Fitting a minibinder to a Spx/MgsR family regulatory protein

How does a small protein hold on to a surface that is partly oily and partly charged? That was the problem posed by this Spx/MgsR family RNA polymerase-binding regulatory protein from Lacticaseibacillus. Its site mixed hydrophobic side chains, mostly on helices, with an arginine, a glutamate and a loop of exposed backbone. Covering hydrocarbon is generally favorable, but a polar group pulled out of water needs a new partner. Every structure and every change in binding described here was computed, and none was measured.

The target sequence: MPVTVITRTSCSSSRRAVAWLQNNGIPHIKRTSSESPLSFDEVLKLLIRCEHGFLDILSVRGRAYTSLKDSLANLQLNDLIAKIVEDPGLLRYPIIMDGAKVLVGFNRSEIRKFTPSDKRKADLRQSLFSAEAYS

The starting binder, 91 residues long: GIEELLKRYNLEFFMQEEALHHFFEAKDDKGTEYSGLVLYASPNKLIIRVRNKLDDSELIEIVESDKPFTKESVKEAAVKVLVKFIELEKQ

In silico complex, binder last:
């Protein structure tokens, strides 16, 4: 699947992620959260695939999260996802994903996992190393 | 019991409870590290994701029960999914 970058306006991290993908020649689809918000199913999949669930996807520094924080203990998963669908400002941006991989926030080291050559790098590593290097 | 499974697989296992989901981590005697996420889709339905931290391979399982999950039965479900994942990785 192609790489999708979900961005927010006035977000330097979103701009940096798009620039990185462009500079590295990685085909991608740019999607603005205000114009094309994530569906319930998309938020659920994002939540499942992030290492630390909602801790990775929620913008904990925003006013929207501060208002939500006190009610978290009384929310069910579906209620939280519904609130995110209604208010995309609850999410961190950018959100970078393909069919299997997800990254929330710009991270120069982690974004490299979206290069088409990740599997090629692993294959090249085997061809460049001798068997004697392993124990 | 889960203690028997943890011993059989030489697993160190830790689960951290959060409001809407739980995290777990495990490490075997070969140094392989695993991480996991448990989401409550409903009181009787869990979505459990286990990931091998070295290669990012993962297993996602839906676990259903006739009774609402307790702290103990959630941990049991997480350990069983982890063991299933480990067995699948062995082939």
């Amino acid at each position: 699947m192609p790489v999708t970058v979900i961005t927010r306006t006035s977000c330097s991290s979103s701009r940096r992620a798009v620039a990185w993908l462009q500079n590295n020649g990685i085909p991608h689809i740019k999607r603005t959260s205000s114009e094309s918000p994530l569906s319930f199913d998309e938020v659920l999949k994002l939540l499942i695939r992030c290492e630390h669930g909602f801790l990775d996807i929620l913008s904990v520094r925003g006013r929207a999260y501060t208002s939500l924080k006190d009610s978290l203990a009384n929310l069910q998963l579906n209620d939280l996802i519904a609130k995110i669908v209604e208010d995309p400002g609850l999410l961190r941006y950018p959100i970078i994903m393909d069919g299997a991989k997800v990254l929330v926030g710009f991270n120069r080291s982690e974004i490299r996992k979206f290069t088409p050559s990740d599997k090629r790098k692993a294959d090249l590593r085997q061809s460049l190393f001798s068997a004697e290097a392993y124990s | 019991g889960i203690e028997e499974l943890l011993k059989r697989y030489n697993l160190e296992f830790f689960m951290q409870e959060e409001a809407l989901h739980h995290f777990f981590e495990a490490k075997d005697d070969k140094g392989t590290e695993y991480s996991g996420l448990v989401l409550y889709a409903s009181p009787n339905k869990l979505i459990i994701r286990v990931r091998n931290k070295l290669d990012d391979s993962e297993l996602i399982e839906i676990v259903e029960s006739d009774k609402p999950f307790t702290k103990e039965s959630v941990k049991e479900a997480a350990v069983k999914v982890l063991v299933k994942f480990i067995e699948l990785e062995k082939q």

In the starting model, the binder's L20 and H21 sat in a loop against target F54. Along its strands, L37, L39 and I47 gathered around target I48, while S35, R49 and R51 reached target E51. Both chains had an arginine at position 49, and binder E58 formed a salt bridge with the target's. All mutations were in the binder, and each candidate was built on the running best and compared with it.

The first candidate, F23→Y, was predicted to bind more tightly. On its strand, the phenylalanine had rested against target H52 and L55. The tyrosine lay against H52 and E51 instead, and binder L20 picked up target L75. A ring with a hydroxyl plausibly suited this polar edge of the site, although it made no hydrogen bond to the target in this model. Y23 was carried forward.

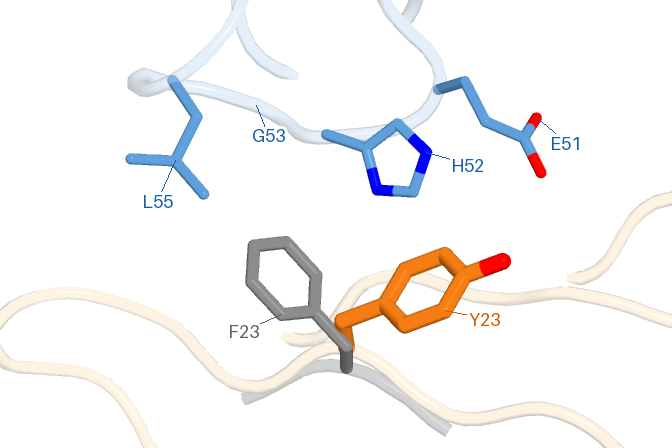
F23→Y is shown beside target E51, H52, G53 and L55, with the old side chain gray, the new one orange and the target's residues blue. Only one of the repeated predictions is pictured each time, with dashes for its possible hydrogen bonds; the discussion ignores those that don't recur across predictions.

L20→R + L37→I was predicted to bind far more weakly. L20 had nestled among target F54, L75, Q76 and L80. Arginine hydrogen-bonded to the backbone of target L72, A73 and L75 and touched A73 and L80, but gave up F54, while I37 only grazed the target. A charge in a hydrophobic patch may have been costly, as may the looser fit at 37. The pair was dropped.

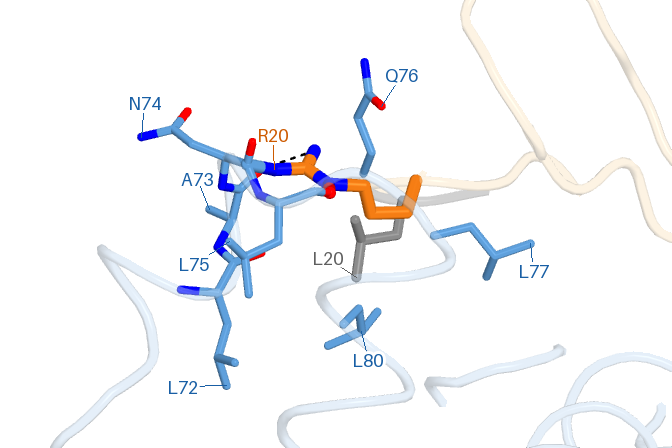
L20→R is shown with target L72, A73, L75, Q76 and L80.

With E17→K + E18→Q, the binder was predicted to bind more tightly. Position 17, on a strand, had no lasting target contact either way. In the adjoining loop, E18 had only brushed target L55, whereas Q18 settled against it, and binder Y23 gained a hydrogen bond to target E51. A neutral amide is probably easier than a carboxylate to place beside a leucine, but the mutations were never tested apart. Both joined the running best.

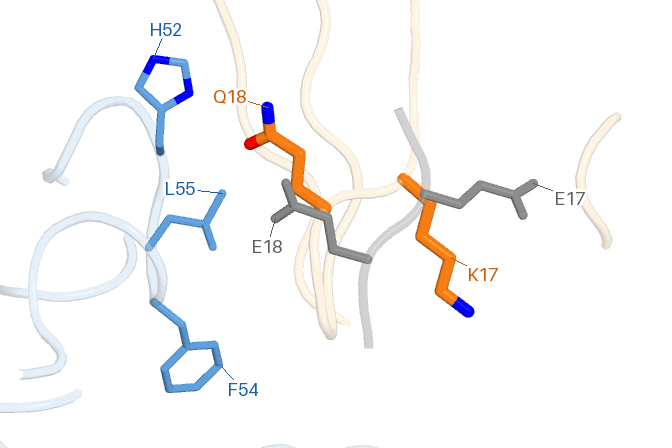
E17→K + E18→Q is shown with target H52, F54 and L55.

R49→S gave a candidate predicted to bind far more weakly. From its strand, binder R49 had lain against target I48, hydrogen-bonded to the backbone of I48 and C50, and formed a salt bridge with E51. With serine, no reliable bound arrangement emerged. Serine presumably lacked both the reach and the charge for these jobs, and the arginine stayed.

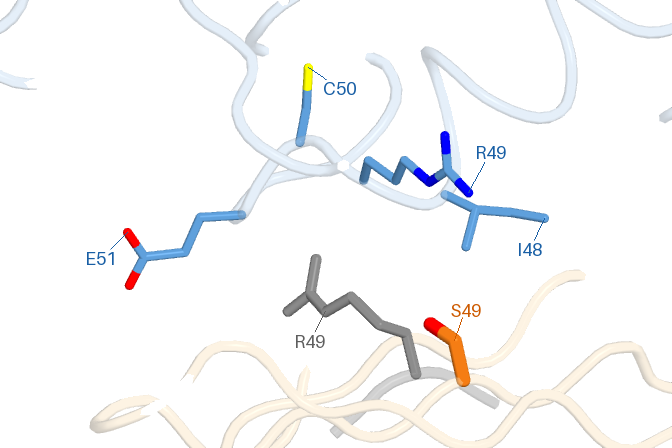
R49→S is shown with target I48, R49, C50 and E51.

S35→A + L37→V was predicted to bind more weakly and was set aside. On the strand they shared, S35 had hydrogen-bonded to target E51, which alanine's methyl could not do. Valine kept target I48 but exchanged G53 for E51. The binder shifted, losing the hydrogen bonds from its H21 to the target F54 backbone and from its Y23 to target E51. The two chains' R49 side chains also came together, a likely source of repulsion.

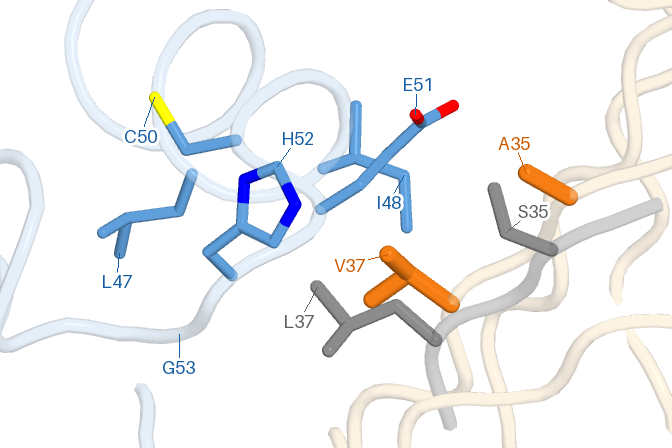
S35→A + L37→V is shown with target I48, E51, H52 and G53.

Next came R49→H + R51→Y, predicted to bind far more weakly. Like its strand neighbor R49, binder R51 had paired with target E51, and it had also hydrogen-bonded to the backbone of target R49. The candidate could not be placed on the target with confidence. Mostly neutral rings were probably poor substitutes for long, positive hydrogen-bond donors, so both arginines remained.

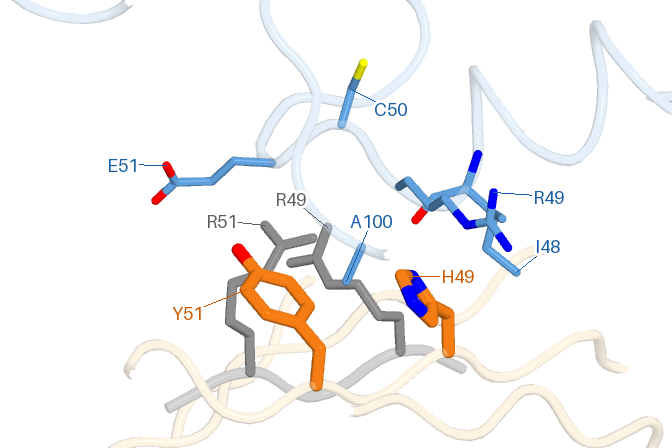
R49→H + R51→Y is shown with target I48, R49, C50 and E51.

Y40→Q left predicted binding about the same. Tyrosine and glutamine alike only skimmed target L77 from this loop position, so there seemed little to gain or lose. The running best kept Y40.

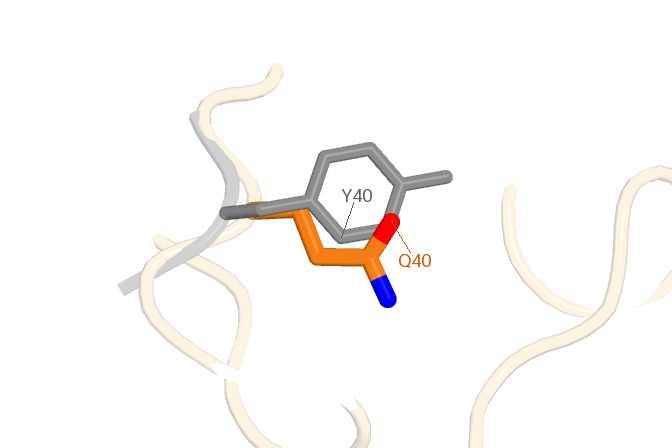
Y40→Q is shown with the old binder laid onto the new pose and no target residue near enough to draw.

Y23→F + L37→V was predicted to bind more weakly. Without the hydroxyl, binder position 23 lost its hydrogen bond to target E51, and it also left H52. V37 again touched target I48 and E51, and again the binder moved and the opposing R49 side chains met. Binder R49 and R51 lost their bonds to the backbone of target residues 48 to 50, though R49 found that of A100. The recurring shift suggested that valine altered how the binder sat, but reversing the earlier tyrosine gain could also have contributed. Neither mutation was kept.

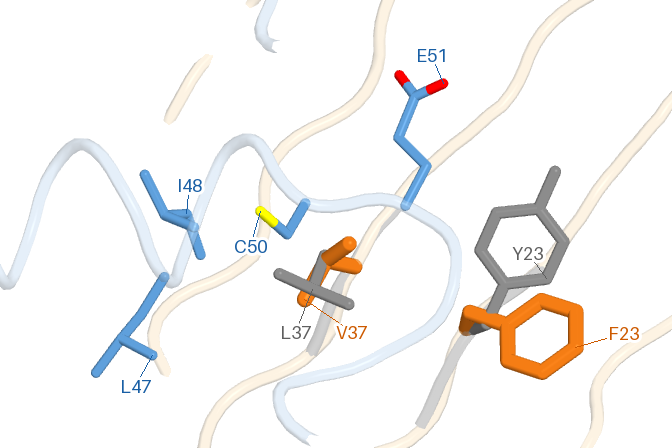
Y23→F + L37→V is shown with target L47, I48, C50 and E51, the old binder laid onto the new pose.

For L37→R + K53→L, the prediction was much weaker binding. L37 had lain against target I48 and G53, while K53, in a binder loop, had scarcely reached target E51. No dependable model of the new complex resulted. A long, charged side chain may not have fitted at 37, though removing a lysine near the glutamate could also have mattered. The running best stood.

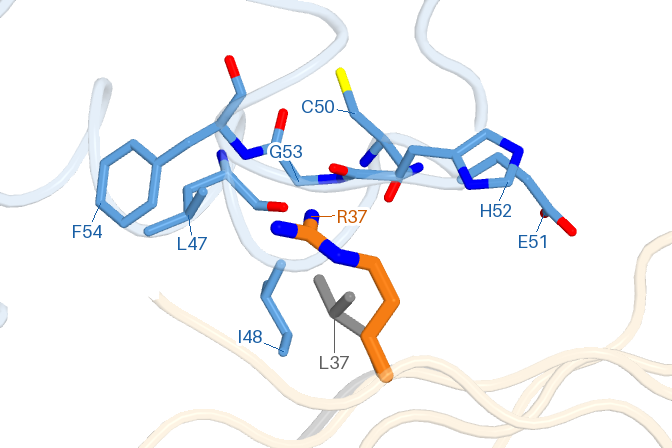
L37→R is shown with target I48, E51 and G53, the variant laid onto the earlier design's pose.

L20→I + L37→N was predicted to bind about as tightly as the running best, which it did not replace. The binder nevertheless sat differently. I20 touched target L77 instead of F54, L72 and L80, and N37 lay against target I48 and R49 and hydrogen-bonded to the C50 backbone. Binder H21 gained bonds to the backbone of target L47 and C50, while binder R49 lost its backbone bonds and approached target R49, and Y23 lost its bond to E51. Gains apparently offset losses, so position 37 did not strictly have to be hydrophobic.

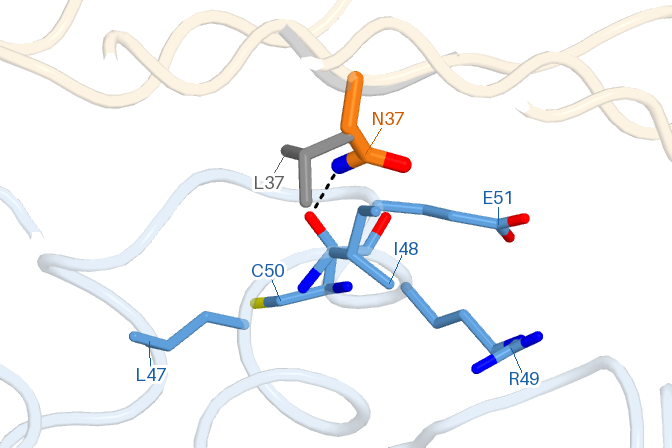
L37→N is shown with target L47, I48, R49, C50 and E51, the old binder laid onto the new pose.

The candidate carrying A19→I + A41→P was predicted to bind more tightly. Both positions were in loops. A19 had made no steady contact, but isoleucine reached target F54, L55 and L58, and proline rested on target L77, which A41 had hardly touched. Covering more hydrophobic surface probably outweighed the loss of the bond between binder Y23 and target E51. Neither mutation could be credited alone, and both entered the running best.

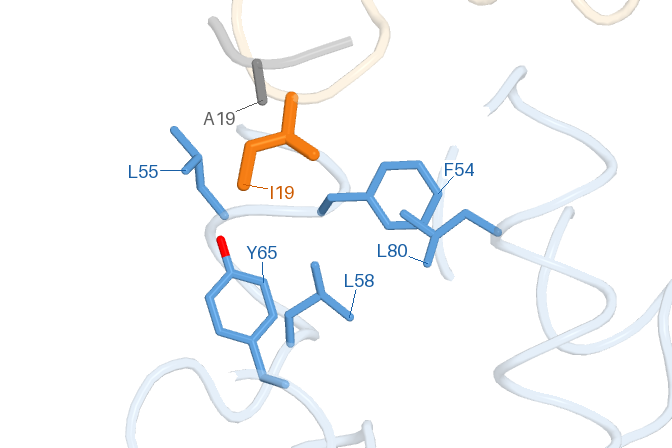
A19→I is shown with target F54, L55, L58, Y65 and L80.

K45→E + V74→I made no appreciable difference to predicted binding. Neither the strand position 45 nor the helix position 74 engaged the target steadily, before or after, which may be why even a charge reversal went unnoticed. The pair was not adopted.

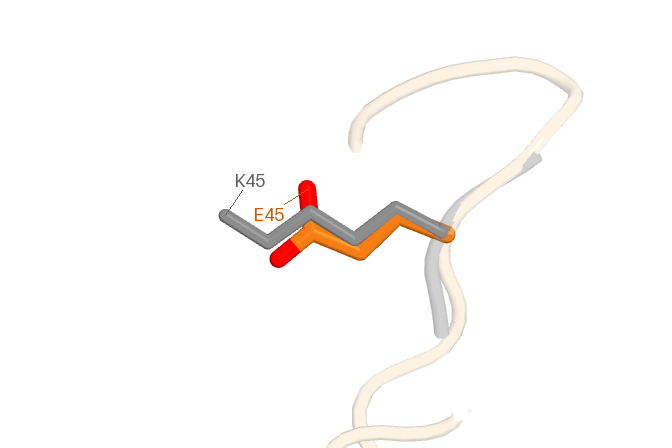
K45→E is shown with no target residue close enough to draw.

Y40→Q was then tried on the updated running best, and predicted binding was essentially unchanged. Even with proline next door, either side chain made only glancing contact with target L77. Tyrosine stayed.

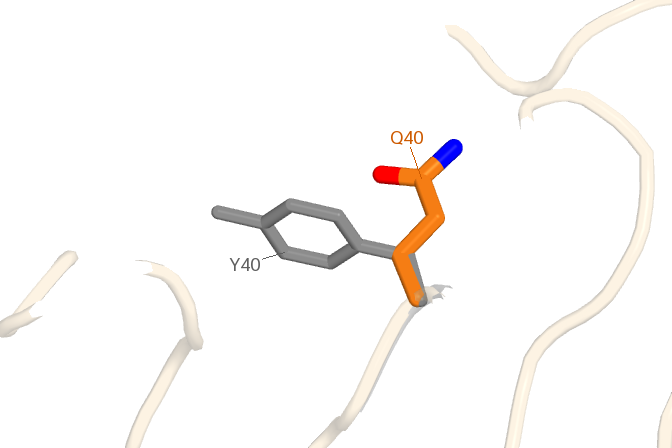
Y40→Q is shown with the old binder laid onto the new pose and no target residue in range.

L20→D + L37→F was predicted to bind much more weakly and was discarded. L20 had been lying among target F54, L75 and L80, and L37 against I48 and H52. The new complex had no trustworthy arrangement. Burying a carboxylate among hydrophobic groups is usually expensive, and the phenyl ring may have crowded position 37, but their shares of the loss were unknown.

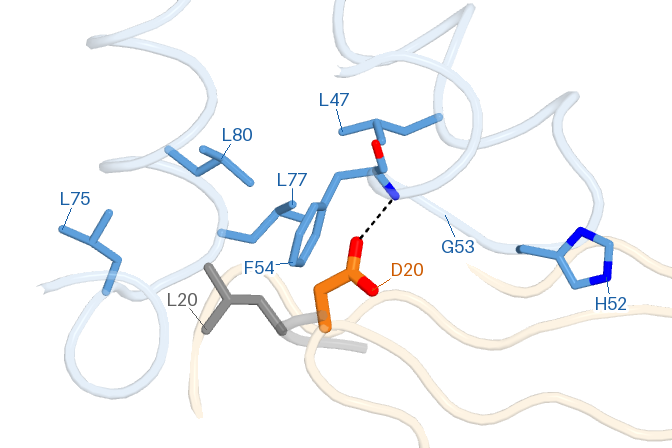
L20→D is shown with target F54, L75, L77 and L80.

With I19→L + E58→N, predicted binding held roughly level. L19 kept target F54 but not L55 or L58, and N58, on its strand, gave up the salt bridge to target R49. Binder R51 lost its backbone bond, while Y23 regained its bond to target E51. The contacts did not readily explain why these losses cost so little. The running best retained I19 and E58.

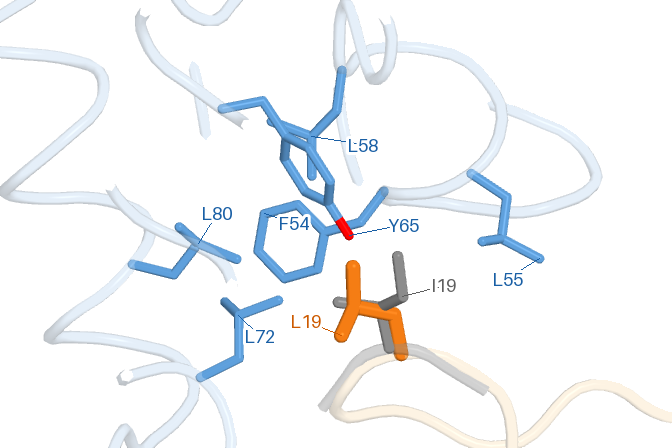
I19→L is shown with target F54, L55 and L58.

L37→K + L39→W was predicted to bind far more weakly. Lysine left target I48 and H52 to hydrogen-bond with the E51 backbone. On the same strand, tryptophan kept target I48 but traded L47 for L77. The binder shifted, pulling its Q18 off target L55 and its I19 off L55 and L58. Charge and bulk in the middle of the interface seemed to have disturbed packing farther away, and the pair was rejected.

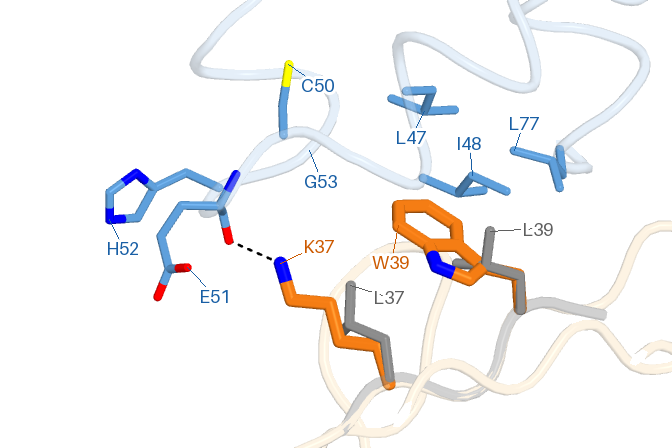
L37→K + L39→W is shown with target L47, I48, E51, H52 and L77, the old binder laid onto the new pose.

S35→I + L39→F was also predicted to bind far more weakly. Isoleucine touched target E51 but could not hydrogen-bond to it as serine had. F39 added target L77 to L47 and I48, yet binder L37 lost I48, and binder R49 and R51 lost their salt bridges to E51. The larger side chains may have displaced these neighbors, and neither was carried forward.

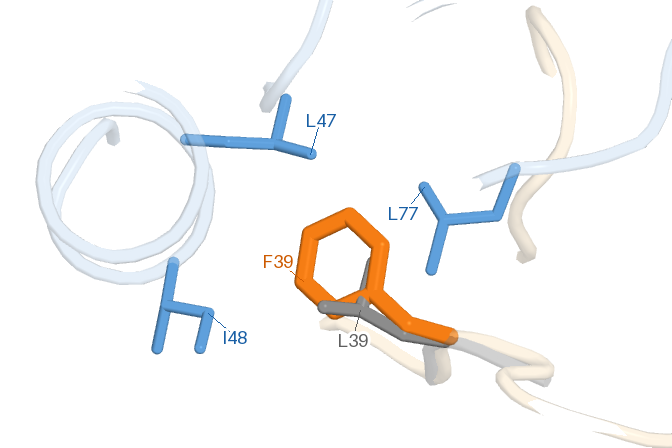
L39→F is shown with target L47, I48 and L77, the old binder laid onto the new pose.

The overall best therefore carried E17→K + E18→Q + A19→I + F23→Y + A41→P. It was predicted to bind far more tightly than the starting binder, with a confidently modelled interface.

Its sequence: GIEELLKRYNLEFFMQKQILHHYFEAKDDKGTEYSGLVLYPSPNKLIIRVRNKLDDSELIEIVESDKPFTKESVKEAAVKVLVKFIELEKQ

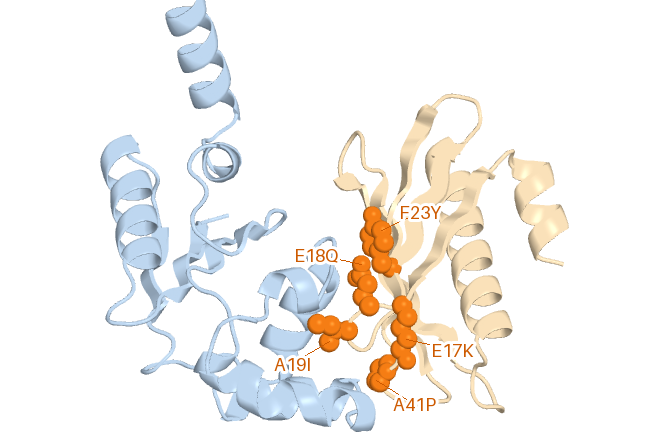
The whole final complex is shown with the target pale blue, the binder pale orange and the side chains that differ from the start as orange spheres.

So what did this target want? The predictions favored polar partners around target E51: arginine at binder position 49 most clearly, with arginine at 51 and serine at 35 supported only by paired mutations. They favored tyrosine over phenylalanine at 23, beside target H52, although its hydrogen bond came and went. Around target I48 they favored moderately sized aliphatic side chains, with binder L37 and L39 beside the untested I47, though asparagine at 37 was tolerated alongside I20 in a shifted arrangement.

Over target F54, L55, L58 and L80, the predictions favored a binder loop with neutral Q18, aliphatic residues at 19 and 20, and H21 bonding to the F54 backbone, while binder P41 covered target L77. Binder positions 40, 45, 58 and 74 tolerated the changes tried. The predictions argued against shortening binder R49 and, on the evidence of paired mutations, against charge at 20 or 37, valine at 37, aromatic bulk at 37 or 39, and a nonpolar residue at 35.